Engineer: The target is the putative mRNA interferase YoeB from Bacteroidota: MGYGKFQITFTEKAITHLSFWQKSGNKVIIKKIEQLPESISNTPAEGIGKPELLKHELAGRYSRRISHEHRIVYRVDGDTVYILSLKGNY

The binder starts as this nanobody, numbered sequentially along its chain: QVQLVESGGRLVQTGGSLRLSCAASGDVISDLALGWFRQAPGKEREFVAAITWEDGKTYYADSVAGRFTISRDNAKNTVALQMNSLKPEDTAIYYCAAGIPLGRRMYVQYWGQGTQVTVSS

Computed backbone of the complex, before any changes:
Amino acid sequence: MGYGKFQITFTEKAITHLSFWQKSGNKVIIKKIEQLPESISNTPAEGIGKPELLKHELAGRYSRRISHEHRIVYRVDGDTVYILSLKGNY
Amino acid sequence: QVQLVESGGRLVQTGGSLRLSCAASGDVISDLALGWFRQAPGKEREFVAAITWEDGKTYYADSVAGRFTISRDNAKNTVALQMNSLKPEDTAIYYCAAGIPLGRRMYVQYWGQGTQVTVSS
Repeated sequence: MGYGKFQITFTEKAITHLSFWQKSGNKVIIKKIEQLPESISNTPAEGIGKPELLKHELAGRYSRRISHEHRIVYRVDGDTVYILSLKGNY
Repeated sequence: QVQLVESGGRLVQTGGSLRLSCAASGDVISDLALGWFRQAPGKEREFVAAITWEDGKTYYADSVAGRFTISRDNAKNTVALQMNSLKPEDTAIYYCAAGIPLGRRMYVQYWGQGTQVTVSS
């Protein structure tokens, strides 16, 4: 709430991905998904997880690494970051 | 989409008790923690209490611990805040919130409209 310059909003798809990871018991991934949104809220285009601006989608989406197989995908609109996915490789 | 509707805010005297209620509706509600924030005049909105859906784990701000109790009824999708030993410092607009607890933070995704609690001396 008092952290970062950007508000973080999770889409319904992203919420289901969070629930999946939390129930999975995968401590490595859970730790990453706790750290990434805070970094994103401070500096959406740079920080941990090797941020990358994606192509072929004109929405200006970004990706950061959770693991070899999984990425956090998000877009920035005004003062809000929309987290679109936390499962799968983009 | 999630909608949150608070009720129960009113004027009470110091030392009194009050129960707030919040009706929650919408998709993915079982994936969210439900909780309460409050905002006193001229101050930033602050966390009060939260409860997770599946294991019912509760969290409280230090300023209310031991005096306030959060509970939820999953069958009715309601969350309640029992406020005892009220102080004038508890005067605020109380907002129901639905959000995602990650680490030590709750990322609020949906807010209610708020209900006014006033504690008089």

Analyst: Every structure and binding effect here is a computed estimate, plausible perhaps, but never measured.

Engineer: What does R105->F + M106->V do in the binder's CDR3?

Analyst: The ranking is about level, so the parent sequence stays. F105 gives up arginine's salt bridge to target E38 but lies against G2, Y3 and E38, while V106 adds a backbone hydrogen bond to target Y3. Gains and losses may cancel.

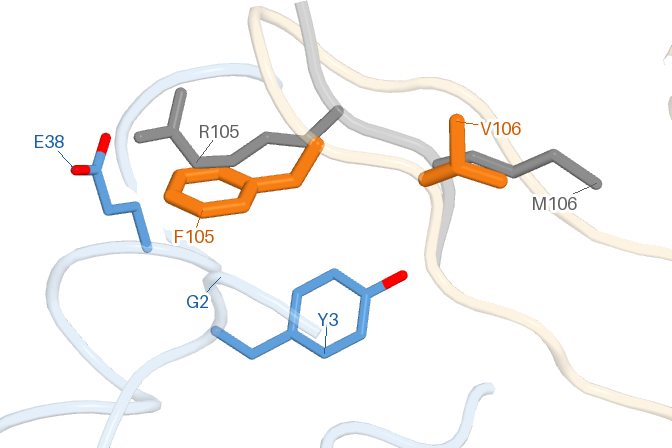
R105->F + M106->V near target G2, Y3 and E38, with old side chains gray, new ones orange and target residues blue. Only one of the repeated predictions is pictured each time, with dashes for its possible hydrogen bonds; the discussion ignores those that don't recur across predictions.

Engineer: And D31->L + G56->L + G99->L?

Analyst: Predicted affinity rises sharply, and this becomes the parent sequence. In CDR1, D31 touches only target I15, whereas leucine covers I15, T16 and S19 along the helix. Binder positions 56 and 99 make no lasting contact either way. Nonpolar packing at 31 is a plausible cause, though the swaps aren't separated.

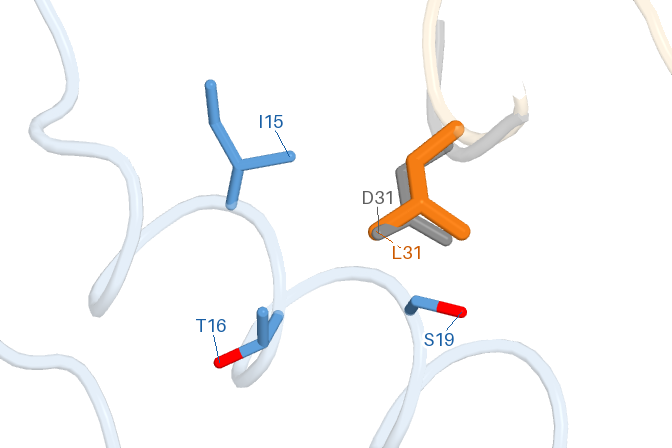
D31->L beside target I15, T16 and S19.

Engineer: What about R104->I + Y110->E in CDR3?

Analyst: That variant ranks far worse. Isoleucine cannot keep R104's salt bridge to target E38, and glutamate loses Y110's faint contact with target E12 and I15. Binder V28 and L31 also lose packing on that helix, suggesting the disturbance reaches CDR1.

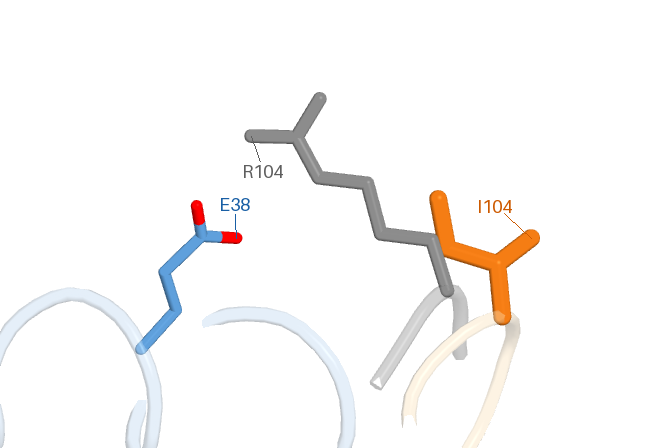
R104->I with target E38.

Engineer: How does L32->W + Y107->T fare?

Analyst: The calculation strongly disfavors it. In the parent sequence, CDR1's L32 rests on target I15, and CDR3's Y107 on the target strand at I8 and F10. The variant cannot be placed reliably, so its contacts offer no explanation.

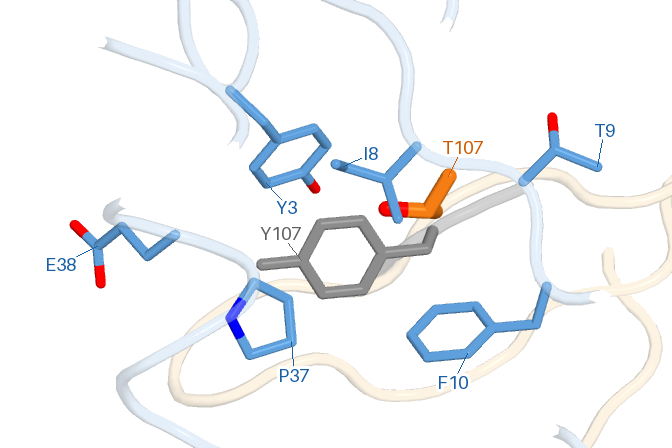
Y107->T overlaid on the parent's pose, with target Y3, I8, F10 and P37.

Engineer: Then D27->R + W53->S?

Analyst: It ranks better, and both swaps carry forward. CDR1's D27 puts a negative charge near target E12. Arginine only grazes E12, so relief of repulsion may matter more than a new contact. Neither residue at 53, in CDR2, steadily meets the target.

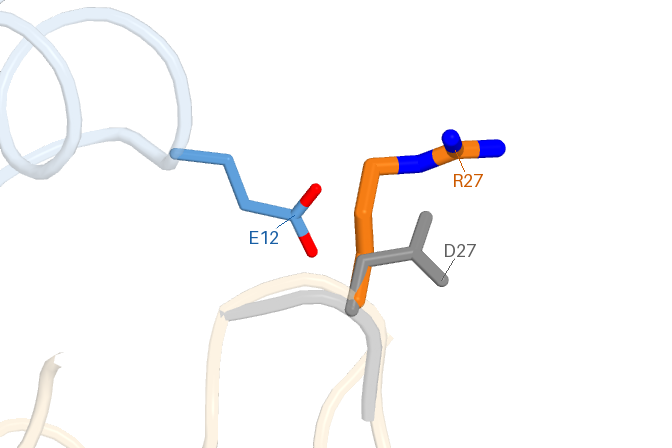
D27->R beside target E12.

Engineer: What happens with G103->Y + Y107->N in CDR3?

Analyst: Predicted affinity falls steeply. Y103 leans on target E34, which glycine only skims, but binder L102 loses target I33 and E34. N107 hydrogen-bonds to the backbone of target I8, probably a poor exchange for a ring covering nonpolar I8, F10 and P37.

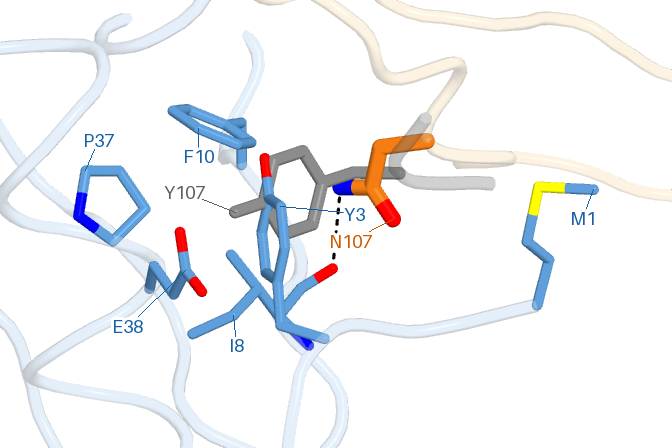
Y107->N among target Y3, I8, F10 and P37.

Engineer: And L102->I + R105->L in the same loop?

Analyst: This ranks far below the parent sequence. I102 keeps target L18 and E34 but trades I33 for F10. L105 still touches target E38 but loses the salt bridge and Y3, and binder Y107 comes off target P37. Either swap could be responsible.

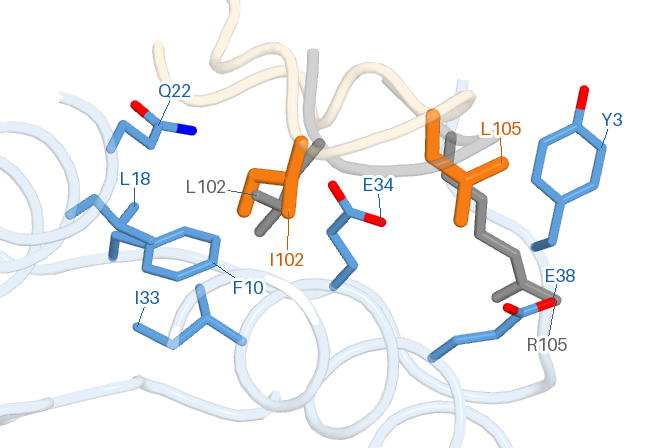
L102->I + R105->L with target Y3, F10, L18, I33, E34 and E38.

Engineer: How about L31->E + E54->D?

Analyst: It is disfavored. E31 keeps target I15 and hydrogen-bonds to S19, but loses leucine's packing on T16 and S19, consistent with a nonpolar preference here. In CDR2, the shorter aspartate hardly reaches target K23, which forms a salt bridge with E54.

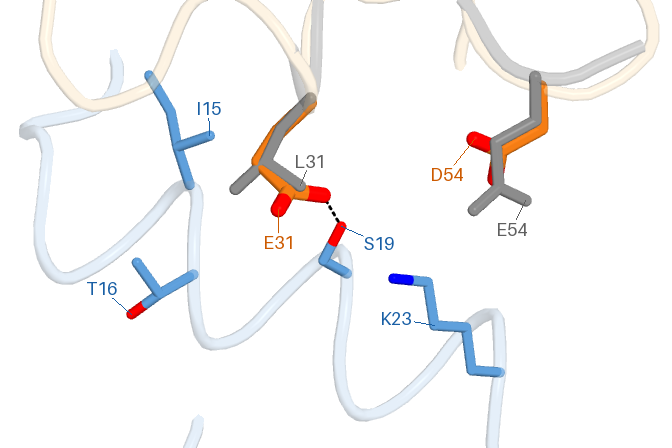
L31->E + E54->D with target I15, T16, S19 and K23.

Engineer: What comes of V28->Y + R105->W + Q109->I?

Analyst: Predicted affinity falls. CDR1's Y28 keeps target E12 but exchanges I15 for T16. W105 stays against target Y3 and E38, with a hydrogen bond replacing the salt bridge. In CDR3, I109 retains target F10 but loses T9 and glutamine's hydrogen bonds to the I8 and F10 backbone, which a hydrocarbon side chain cannot make.

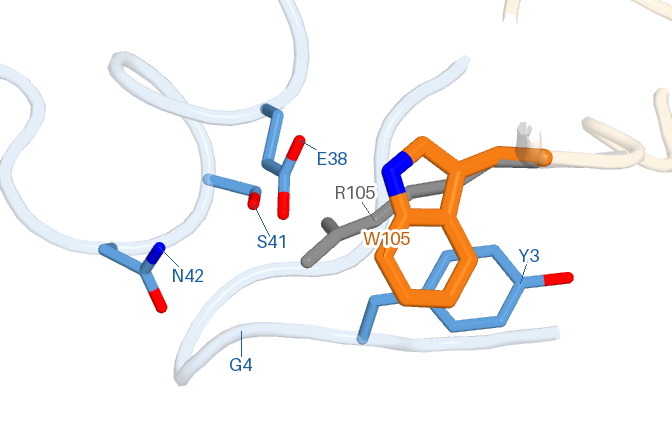
R105->W near target Y3 and E38.

Engineer: And R27->Q + L102->H?

Analyst: The variant ranks much worse. Position 27 only brushes target E12 either way. H102 hydrogen-bonds to the backbone of target I33 and E34 but leaves L18, and binder Q109 loses its bond to target I8. A polar ring may suit this largely nonpolar patch poorly.

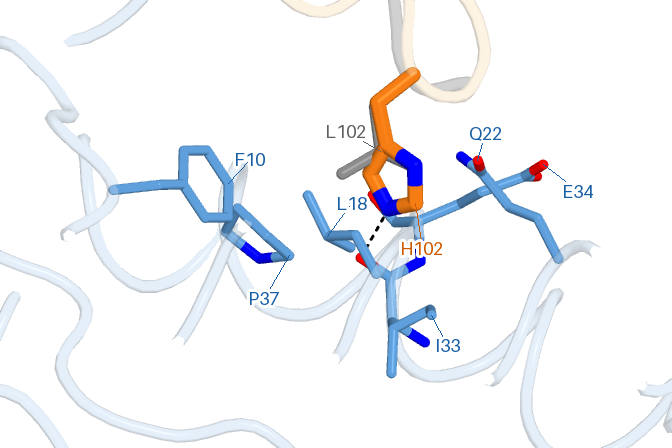
L102->H among target F10, L18, I33 and E34.

Engineer: What does L32->Y + L102->F give?

Analyst: A large drop in predicted affinity. Y32 keeps leucine's contact with target I15. F102 loses target E34 but extends beyond L18 and I33 to I8, F10, P37, I72, I83 and L86. Meanwhile binder V28, I100 and R105 lose packing on target I15, L18 and E38 respectively, so the added bulk may be accommodated at their expense.

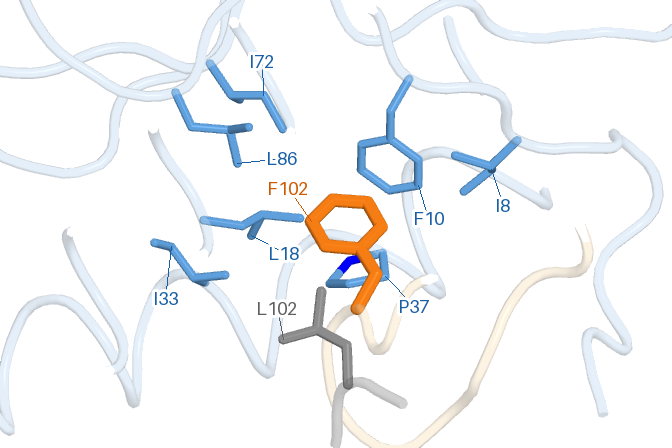
L102->F amid target I8, F10, L18, I33, P37, I72 and L86.

Engineer: How does L31->P + L102->F + G103->T compare?

Analyst: It is heavily disfavored, and no dependable binding arrangement emerges. The swaps replace both leucines that lie on the target helices, plus a flexible glycine near target E34, but the cause remains unresolved.

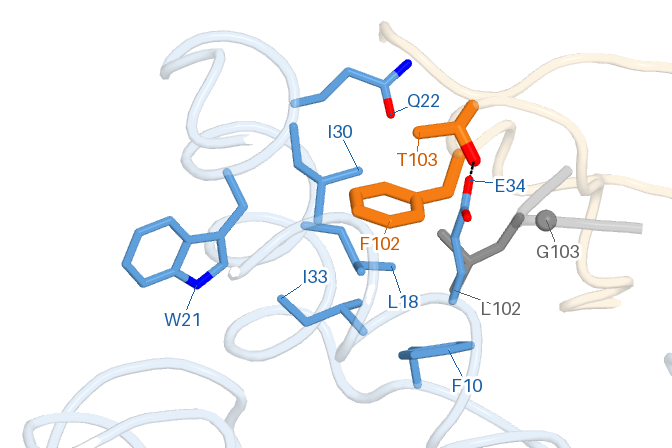
L102->F + G103->T near target F10, L18, I33 and E34.

Engineer: And I100->R + G103->S + Y107->T, all in CDR3?

Analyst: That ranks far worse, with the binder's placement uncertain. In the parent sequence, I100 sits on target F10 and L18, and Y107 on target I8, F10 and P37. Adding a charge and removing a ring plausibly mismatch this hydrophobic surface.

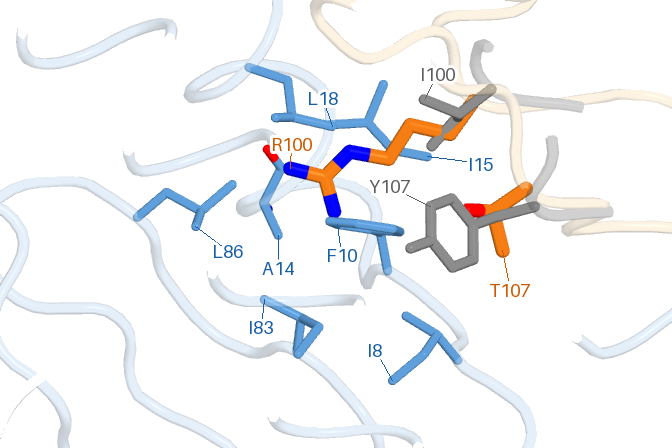
I100->R + Y107->T overlaid on the parent's pose, with target I8, F10, I15 and L18.

Engineer: What about I100->V + P101->L?

Analyst: Predicted affinity rises, making this the parent sequence. V100 keeps target F10 and L18, and L101, like proline, only skims target Q22. Framework R45 and W111 gain target M1, while binder L102 trades target I33 for F10. The swapped residues' own contacts don't explain the gain; CDR3 may settle differently.

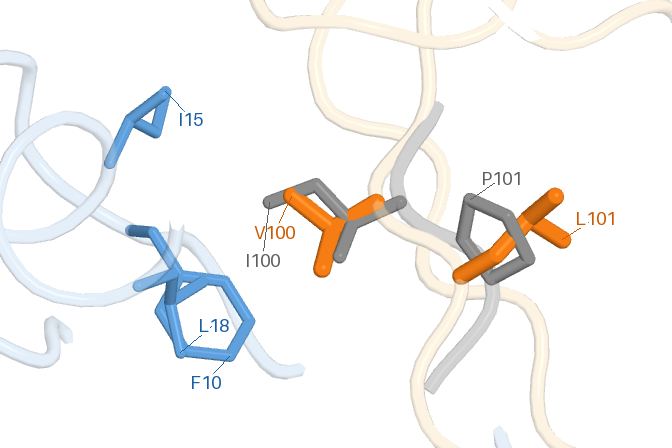
I100->V + P101->L with target F10, I15 and L18.

Engineer: Then G103->K + R105->Y + M106->G?

Analyst: The calculation disfavors it by a wide margin and finds no trustworthy pose. Tyrosine cannot reproduce R105's salt bridge to target E38, and glycine might loosen the backbone where M106 hydrogen-bonds to target Y3, but this is conjecture.

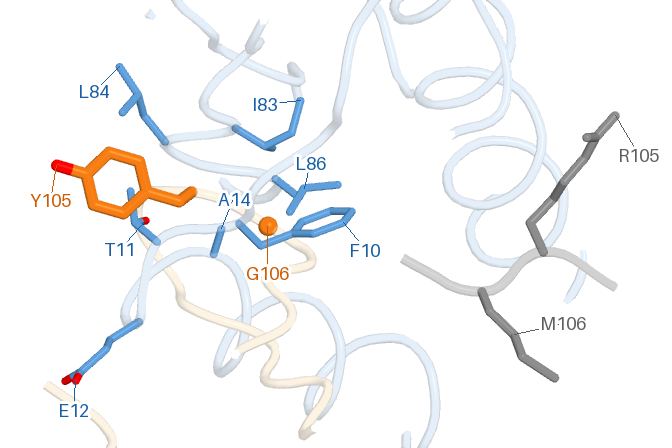
R105->Y + M106->G overlaid on the parent's pose, with target F10, E12, I83 and L86.

Engineer: How does L102->F + Y107->V do?

Analyst: It ranks much worse. F102 keeps target F10 and E34 but exchanges L18 for P37. V107 touches only target Y3, apparently too small to span I8, F10 and P37 as tyrosine does. Binder M106 also loses its hydrogen bond to target Y3.

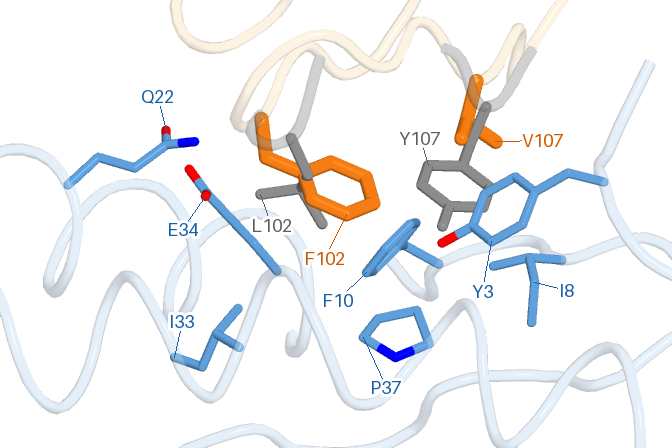
L102->F + Y107->V with target Y3, I8, F10, E34 and P37.

Engineer: And G103->K + Y107->I?

Analyst: Predicted affinity falls a long way. K103 gains a backbone hydrogen bond to target E34, but I107 meets target Y3 and I8 while giving up F10 and P37. Binder M106 and Q109 lose their bonds to target Y3 and I8 respectively. Hydrophobicity alone seems not to replace the ring, though K103 may contribute.

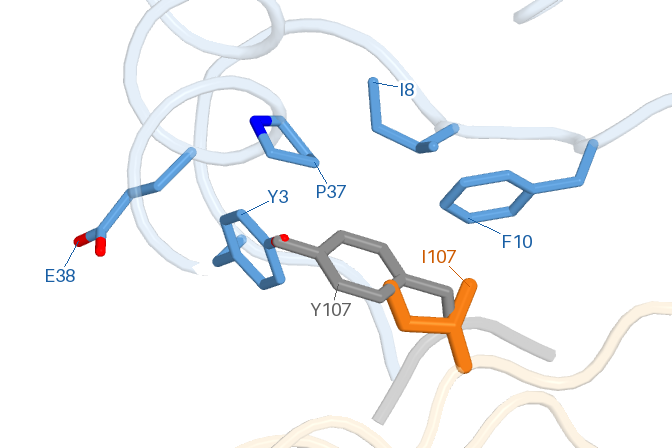
Y107->I among target Y3, I8, F10, P37 and E38.

Engineer: Which design ranks best overall?

Analyst: The one carrying D27->R + D31->L + W53->S + G56->L + G99->L + I100->V + P101->L. It ranks far above the start, with a confidently predicted interface: QVQLVESGGRLVQTGGSLRLSCAASGRVISLLALGWFRQAPGKEREFVAAITSEDLKTYYADSVAGRFTISRDNAKNTVALQMNSLKPEDTAIYYCAALVLLGRRMYVQYWGQGTQVTVSS

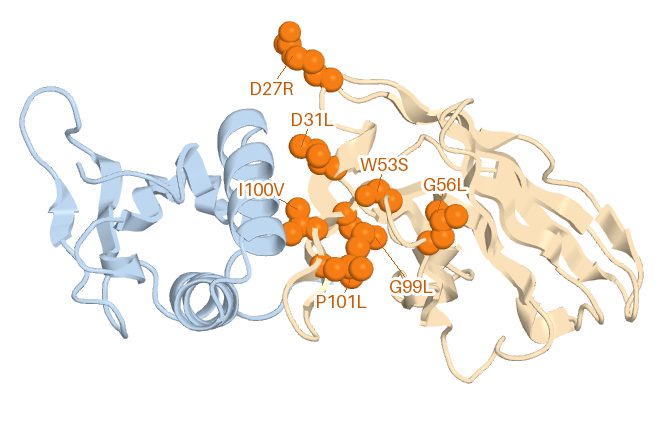
The final complex, with the target pale blue, the binder pale orange and side chains that differ from the start as orange spheres.

Engineer: So what does this target want from a binder?

Analyst: The predictions favor aliphatic side chains at binder 28, 31 and 32 around target I15, and arginine over aspartate at 27, which ends up in a salt bridge with target E12. In CDR3, they favor valine or isoleucine at 100 and leucine at 102 against target F10 and L18, tyrosine at 107 across target I8, F10 and P37, and glutamine at 109 bonding to the target strand's backbone. Binder R105 pairs with target E38, though one variant with phenylalanine there holds level. Binder M106's backbone holds target Y3, and framework F37, R45 and W111 cover target M1.

The predictions argue against acidic residues at binder 27 or 31, and against replacing L102, G103 or Y107, even when new contacts appear. Since the swaps always come in groups, each single-position preference remains an inference.